Editing a minibinder against a bacterial GAF domain-containing protein

The target is a bacterial GAF domain-containing protein.

Target sequence: MQTAPIPENESERIASLKKLQILDTPPEERFDLLTKLATKVFNVPISTITLVDANREWFKSVCGLDEKEGDRAISFCGHGMLADEILVIPDAEKDPRFFDNPMVIGEPFIRFYAGVPLFSEDGQRVGTFCIKGHEPREITEEEKETLIMMAKLAELAINTHNLQLKGSKA

Starting binder sequence: RSRDEELDERERDAKHAINKIRRFVASRIRDDDDDDYEKQEEREDILEQIEKALDRLFEILKRFLRRR

Here is the predicted structure of the unmutated complex.
Amino acid sequence: MQTAPIPENESERIASLKKLQILDTPPEERFDLLTKLATKVFNVPISTITLVDANREWFKSVCGLDEKEGDRAISFCGHGMLADEILVIPDAEKDPRFFDNPMVIGEPFIRFYAGVPLFSEDGQRVGTFCIKGHEPREITEEEKETLIMMAKLAELAINTHNLQLKGSKA
Amino acid sequence: RSRDEELDERERDAKHAINKIRRFVASRIRDDDDDDYEKQEEREDILEQIEKALDRLFEILKRFLRRR
Repeated sequence: MQTAPIPENESERIASLKKLQILDTPPEERFDLLTKLATKVFNVPISTITLVDANREWFKSVCGLDEKEGDRAISFCGHGMLADEILVIPDAEKDPRFFDNPMVIGEPFIRFYAGVPLFSEDGQRVGTFCIKGHEPREITEEEKETLIMMAKLAELAINTHNLQLKGSKA
Repeated sequence: RSRDEELDERERDAKHAINKIRRFVASRIRDDDDDDYEKQEEREDILEQIEKALDRLFEILKRFLRRR
């Protein structure tokens, strides 16, 4: 198992994440609609909007899993956050980074992953919008483009969370 | 760029993304070769659910962008 590298600007990344004031907030429909849509659009069992904190991955929204967070050290989204555009893992059992990962060799037995990095408005990588499956799967260019479009909606929702808080205080 | 112009751009980007997703889903359902009436009705139900969810998502995002 390979843990995702820590970005060079981790301090700035974490500061940007905290500025969003999104960690440990209650579920919201604008995020939950996205993960639910992703499961239907891609016919996959699992979708998440994940924020990558210093030592944990925290789910602003999760469809298909019961957990609200996980260990960053074993996170697929820790790797997906670092992708140029999209990380696609067609079969985690055949990937040198993941074949012995606890989530591959045990529950939830992940095989397929596709994740798009999410950016804060100041350009920091704060998380990932992803889909996961229990069976190996290829993803078409059209499907990649669609997932990237859904991630843009997730990005908008994340970056308007701080705007919502400012409006509430006024 | 003014705050109003930035908000207008974000709204247009959200609508564009939603419309692209809508077109993808429609093309996927139309390309299915299955002529089974019951399967066709099921696909139409799924499409309707997706359309309603996308409309709802856009309205929620629009409200957040315009809140003061």

All structures and outcomes here are computed predictions, and none has been measured.

The first step is I21->A. This form of the binder is predicted to grip the target far less tightly than the starting design, which remains the reference. I21, on binder helix 1, rests against target T146, M149 and M150. With alanine, the model cannot place the binder reliably. A lone methyl group probably leaves too much of this largely hydrophobic patch unfilled.

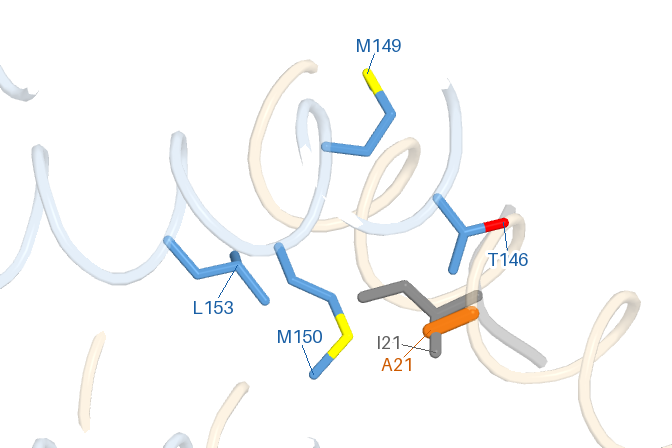
I21->A near target T146, M149, M150 and L153, with the old side chain gray, the new one orange and target residues blue. These views use one predicted model apiece and draw its polar contacts as dashes; the text counts only contacts that most of the models share.

With I29->W, the binder is expected to bind more tightly, and this becomes the reference. Neither side chain at this helix 1 position keeps a steady contact with the target. Elsewhere, binder L61 gains a contact with target L153. The effect may be indirect, but the contacts do not establish how it arises.

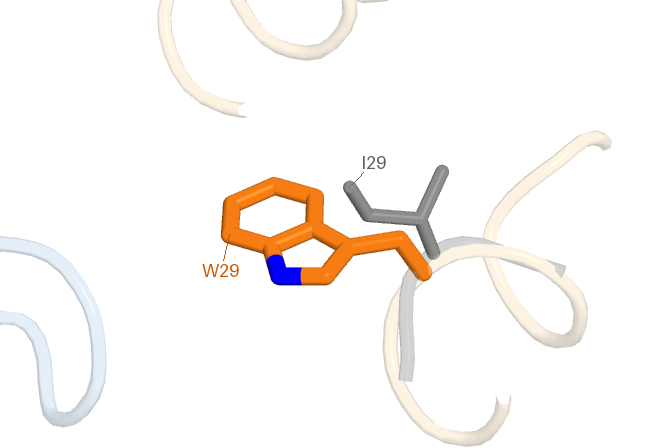
I29->W, with no target residue close enough to be drawn.

When D13->M is introduced into the reference, predicted binding improves, and the edit is kept. D13, on helix 1, has no lasting partner, whereas methionine reaches target L156. Replacing a charge with a flexible nonpolar chain plausibly extends the hydrophobic interface. Binder K20 also gains a salt bridge with target E145 and binder F64 meets target Q164, while binder I21 loses touch with target T146 and M149.

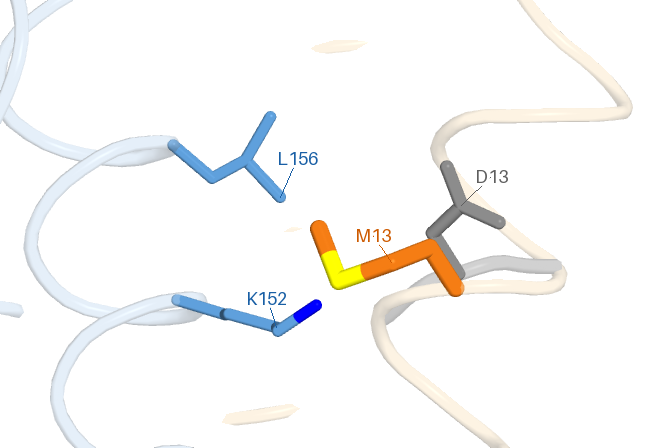
D13->M beside target K152 and L156.

Next comes I46->R, and predicted binding falls sharply. The reference stays. I46, on helix 2, only grazes target K40, and arginine only grazes K40 and N43. A positive charge near a lysine could be unwelcome, but such faint contacts do not explain so large a loss.

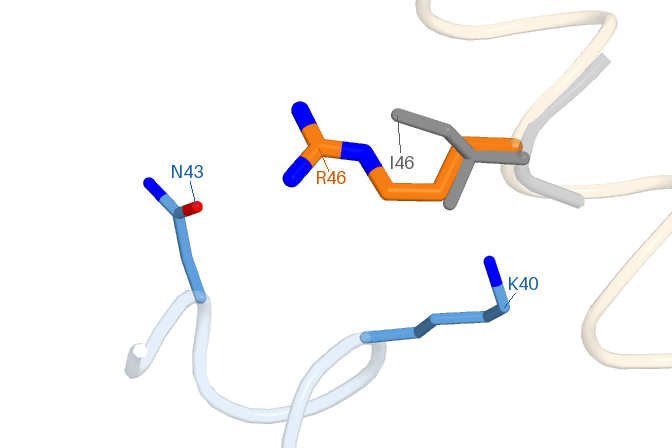
I46->R beside target K40 and N43.

Predicted binding after R56->M + L61->I + L65->S deteriorates greatly, and the set is dropped. All three lie on helix 2. M56 still lies against target E29 and L33 but cannot keep the arginine's salt bridge to E29. L61 touches target L153, L156 and A157, while I61 reaches only L156. S65 gives up the leucine's contact with L156. Binder I21 regains target M149, but binder R28, I50 and A53 lose target F42, K40 and L37, respectively. Both charge pairing and nonpolar contact shrink, and no single edit can be blamed.

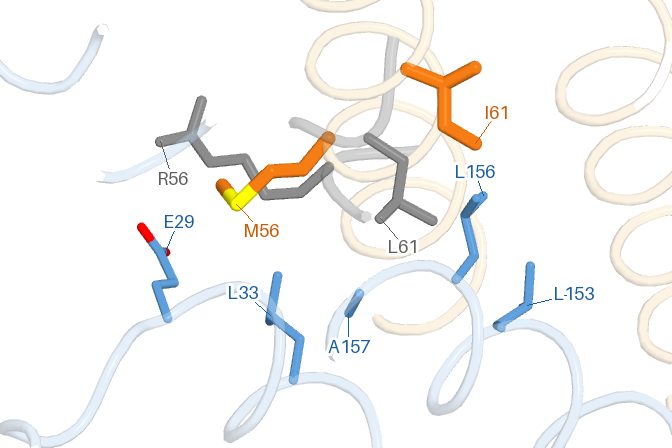
R56->M and L61->I with target E29, L33, L153, L156 and A157.

The R68->Q form is predicted to hold the target about as tightly, so the reference is unchanged. R68, at the binder's C-terminal tip, leans on target L163, and glutamine finds no steady partner. That peripheral contact appears to be dispensable.

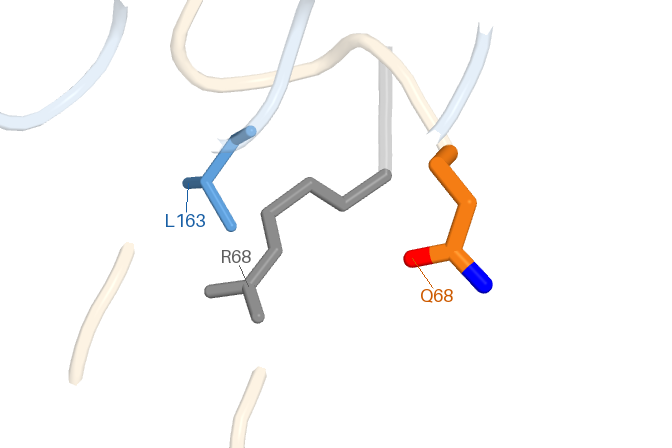
R68->Q near target L163.

With I21->Y, the binder is expected to bind far less tightly, and the edit is discarded. Isoleucine in the reference touches target M150, while tyrosine leaves the model without a reliable bound arrangement. A large ring with a polar hydroxyl probably does not fit here. Together with the alanine result, this suggests a nonpolar site with a narrow size range.

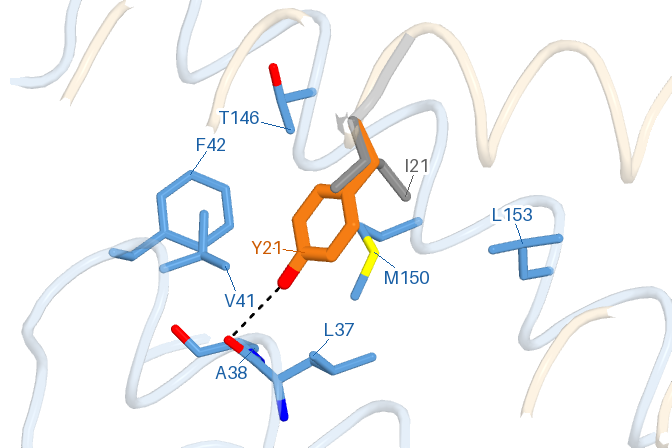
I21->Y among target L37, A38, V41, F42, T146, M150 and L153.

When I21->V + R28->K + I60->L is introduced, predicted binding improves, and all three edits enter the reference. V21 keeps the contact with target M150, consistent with a site that takes a compact branched side chain. On helix 1, R28 hydrogen-bonds to the backbone of target V41 and touches F42. K28 trades these for a salt bridge with target E143, though it too sits near the like charge of target R137. On helix 2, L60 meets target E29 and R30 as isoleucine does. Binder H16 gains target M149, and binder L65 loses target L156. The salt bridge may help, but the gain belongs to the set as a whole.

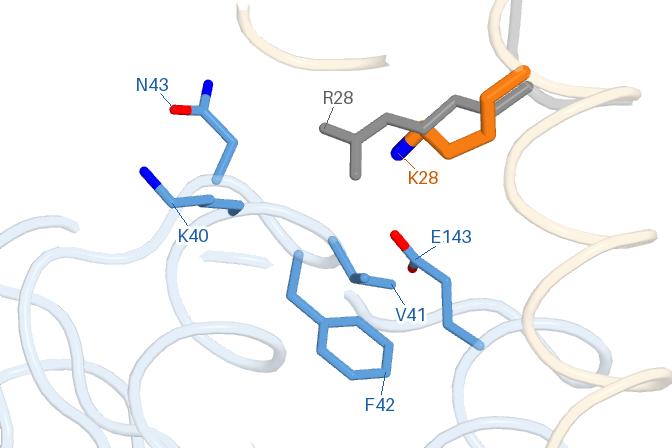
R28->K with target K40, V41, F42, N43 and E143.

For Q49->E, predicted binding moves neither up nor down, and Q49 stays. This helix 2 glutamine hydrogen-bonds to target K40, and glutamate makes a salt bridge with the same lysine. The two seem interchangeable, perhaps because water offsets the benefit of the added charge.

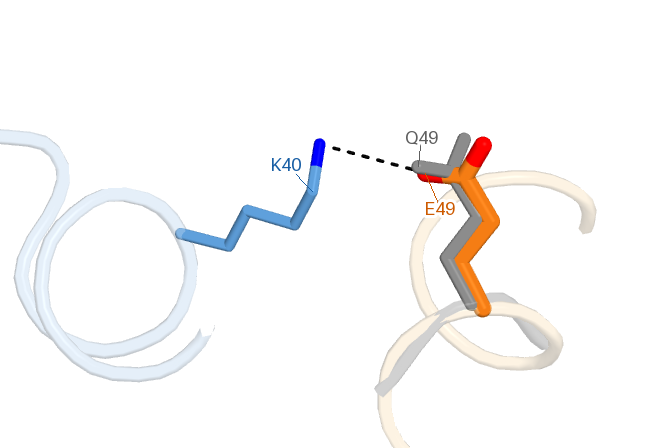
Q49->E beside target K40.

Predicted binding after A53->G remains comparable, and the edit is not kept. A53, on helix 2, rests on target L37, while glycine only brushes L33 and L37. Binder V21 picks up target V41. The alanine's methyl group seems to contribute little, or its loss is offset.

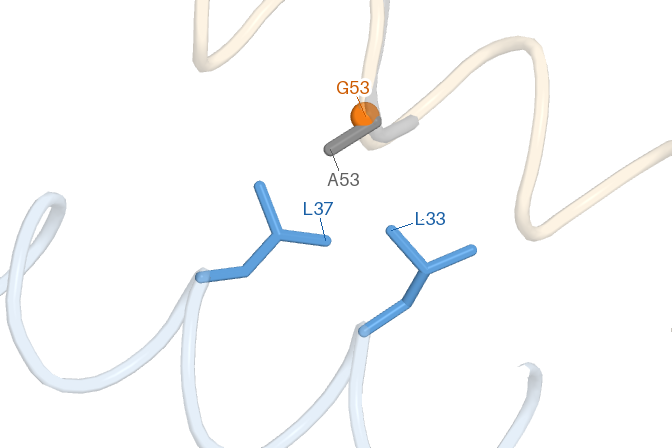
A53->G beside target L33 and L37.

R68->Q comes up again, now on the reference carrying V21, K28 and L60. This form is predicted to grip just as tightly and is set aside. Here R68 has no steady contact, and glutamine only skims target G167. Binder L57 gains target L33, with no evident benefit.

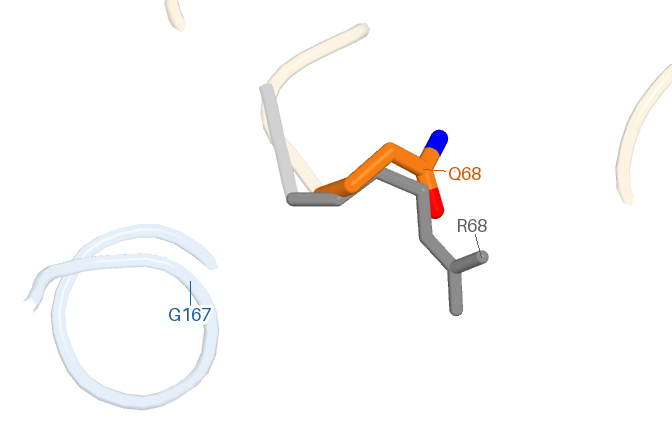
R68->Q near target G167.

With K20->R, the binder is expected to bind about as tightly, and lysine stays. Both side chains lie along target M149 from helix 1, and arginine adds a salt bridge to target E145. An extra ion pair does not necessarily pay, since both charges must shed some water to form it.

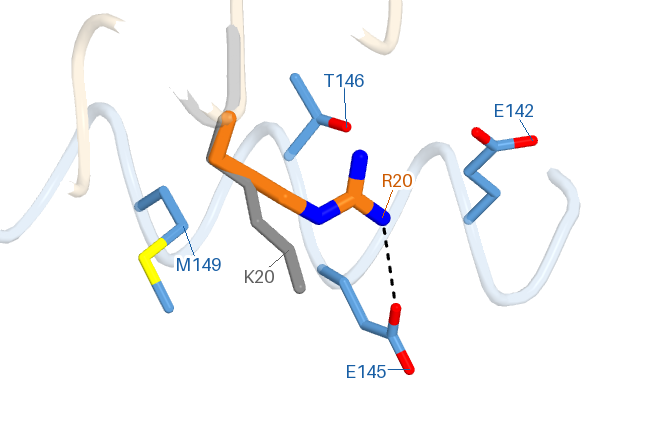
K20->R with target E142, E145, T146 and M149.

When K20->R + S27->K + I46->R is introduced, predicted binding holds steady, and the reference stands. R20 again pairs with target E145 and touches M149. On helix 1, S27 only grazes target E142, whereas K27 forms a salt bridge with it. I46 has no steady contact here, R46 brushes target K40 and N43, and binder H16 loses target M149. The steep loss with I46->R alone does not recur. The new salt bridges may compensate, or the changed reference may tolerate arginine better, and this step cannot tell which.

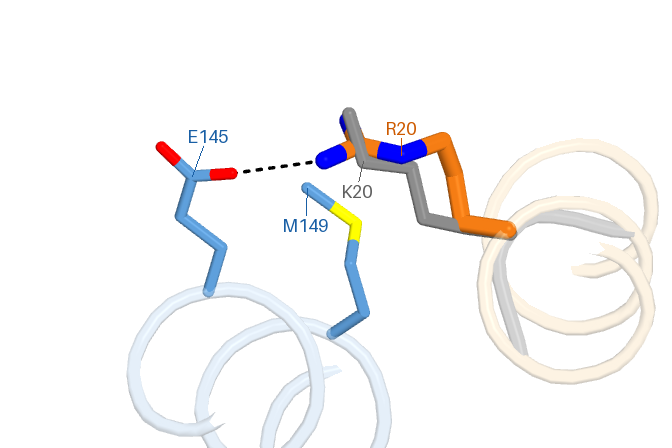
K20->R with target E145 and M149.

For R3->Q + Q49->Y + L57->M, the direction of predicted binding is downward, and the set is dropped. Q3 loses a faint helix 1 contact with target L163. Y49 lies against target K36 and K40 but gives up the hydrogen bond to K40. On helix 2, L57 touches target R30 and L34, while M57 touches L34 and L153. Binder K20 gains target E145, and binder A53 loses target L37. The lost hydrogen bond or the shifted helix 2 contacts could be responsible, but neither is isolated.

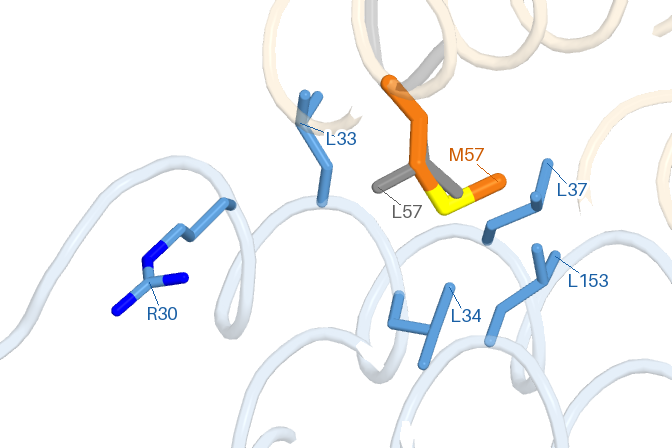
L57->M among target R30, L33, L34, L37 and L153.

Predicted binding after F64->A remains comparable, and phenylalanine stays. F64, late in helix 2, lies against target R30 and Q164, while alanine only skims T160 and L163. Binder L65 regains target L156, which may partly compensate. Despite its size, the ring appears not to be an anchor.

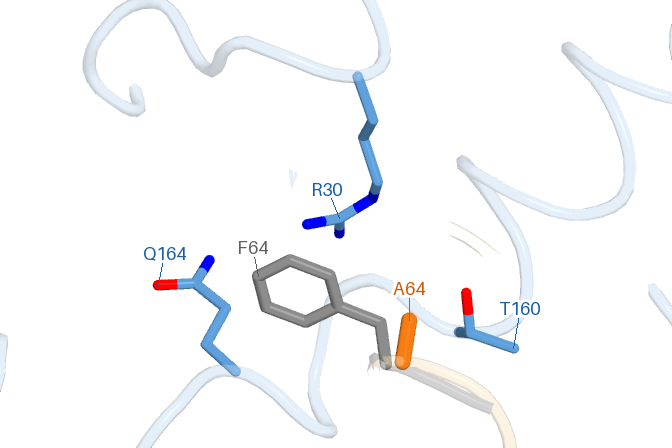
F64->A with target R30, T160 and Q164.

The R68->E form is predicted to grip just as tightly, and the reference is unchanged. Arginine has no steady partner, and glutamate only grazes target L163 and K166. Even reversing the charge at this tip seems to matter little.

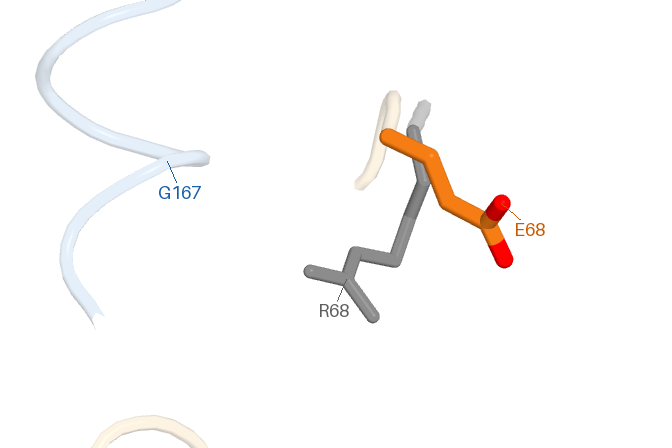
R68->E near target G167.

The best design carries D13->M + I21->V + R28->K + I29->W + I60->L. It is predicted to bind far more tightly than the starting design, with a confidently modelled interface.

Final binder sequence: RSRDEELDERERMAKHAINKVRRFVASKWRDDDDDDYEKQEEREDILEQIEKALDRLFELLKRFLRRR

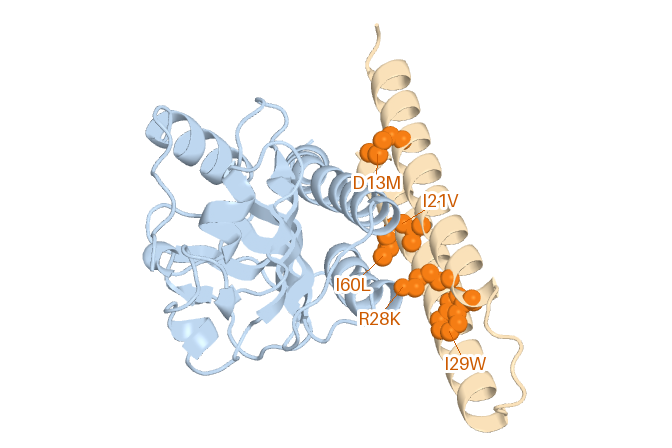
The whole final complex, with the target pale blue, the binder pale orange and the side chains that differ from the start as orange spheres.

The predictions favor two helices covering the target's hydrophobic face. On binder helix 1, position 21 wants a compact branched side chain against target M150: isoleucine or valine, avoiding alanine and tyrosine. Methionine is favored over aspartate at 13, where it reaches target K152 and L156. Tryptophan is favored at 29, although it has no steady contact. Binder A17, I18, F24 and V25 complete the cover over target M149, L153, T146 and V41, but are untested by edits.

On binder helix 2, I50 and L54 cover target L37, L57 and L60 meet target R30, and L61 spans target L153, L156 and A157. Sets that replace L57 or L61 are predicted to bind worse, so keeping those leucines is the cautious choice.

The favored design also pairs binder R10, K28 and R56 with target E121, E143 and E29, and offers target K40 a polar partner at 49, where glutamine and glutamate fare alike. Further salt bridges from binder positions 20 and 27 bring no evident predicted gain, and arginine at 46 is a risk. Binder positions 53, 64 and 68 tolerate the edits tried, so the predictions put a close nonpolar fit at the centre ahead of extra contacts at the edge.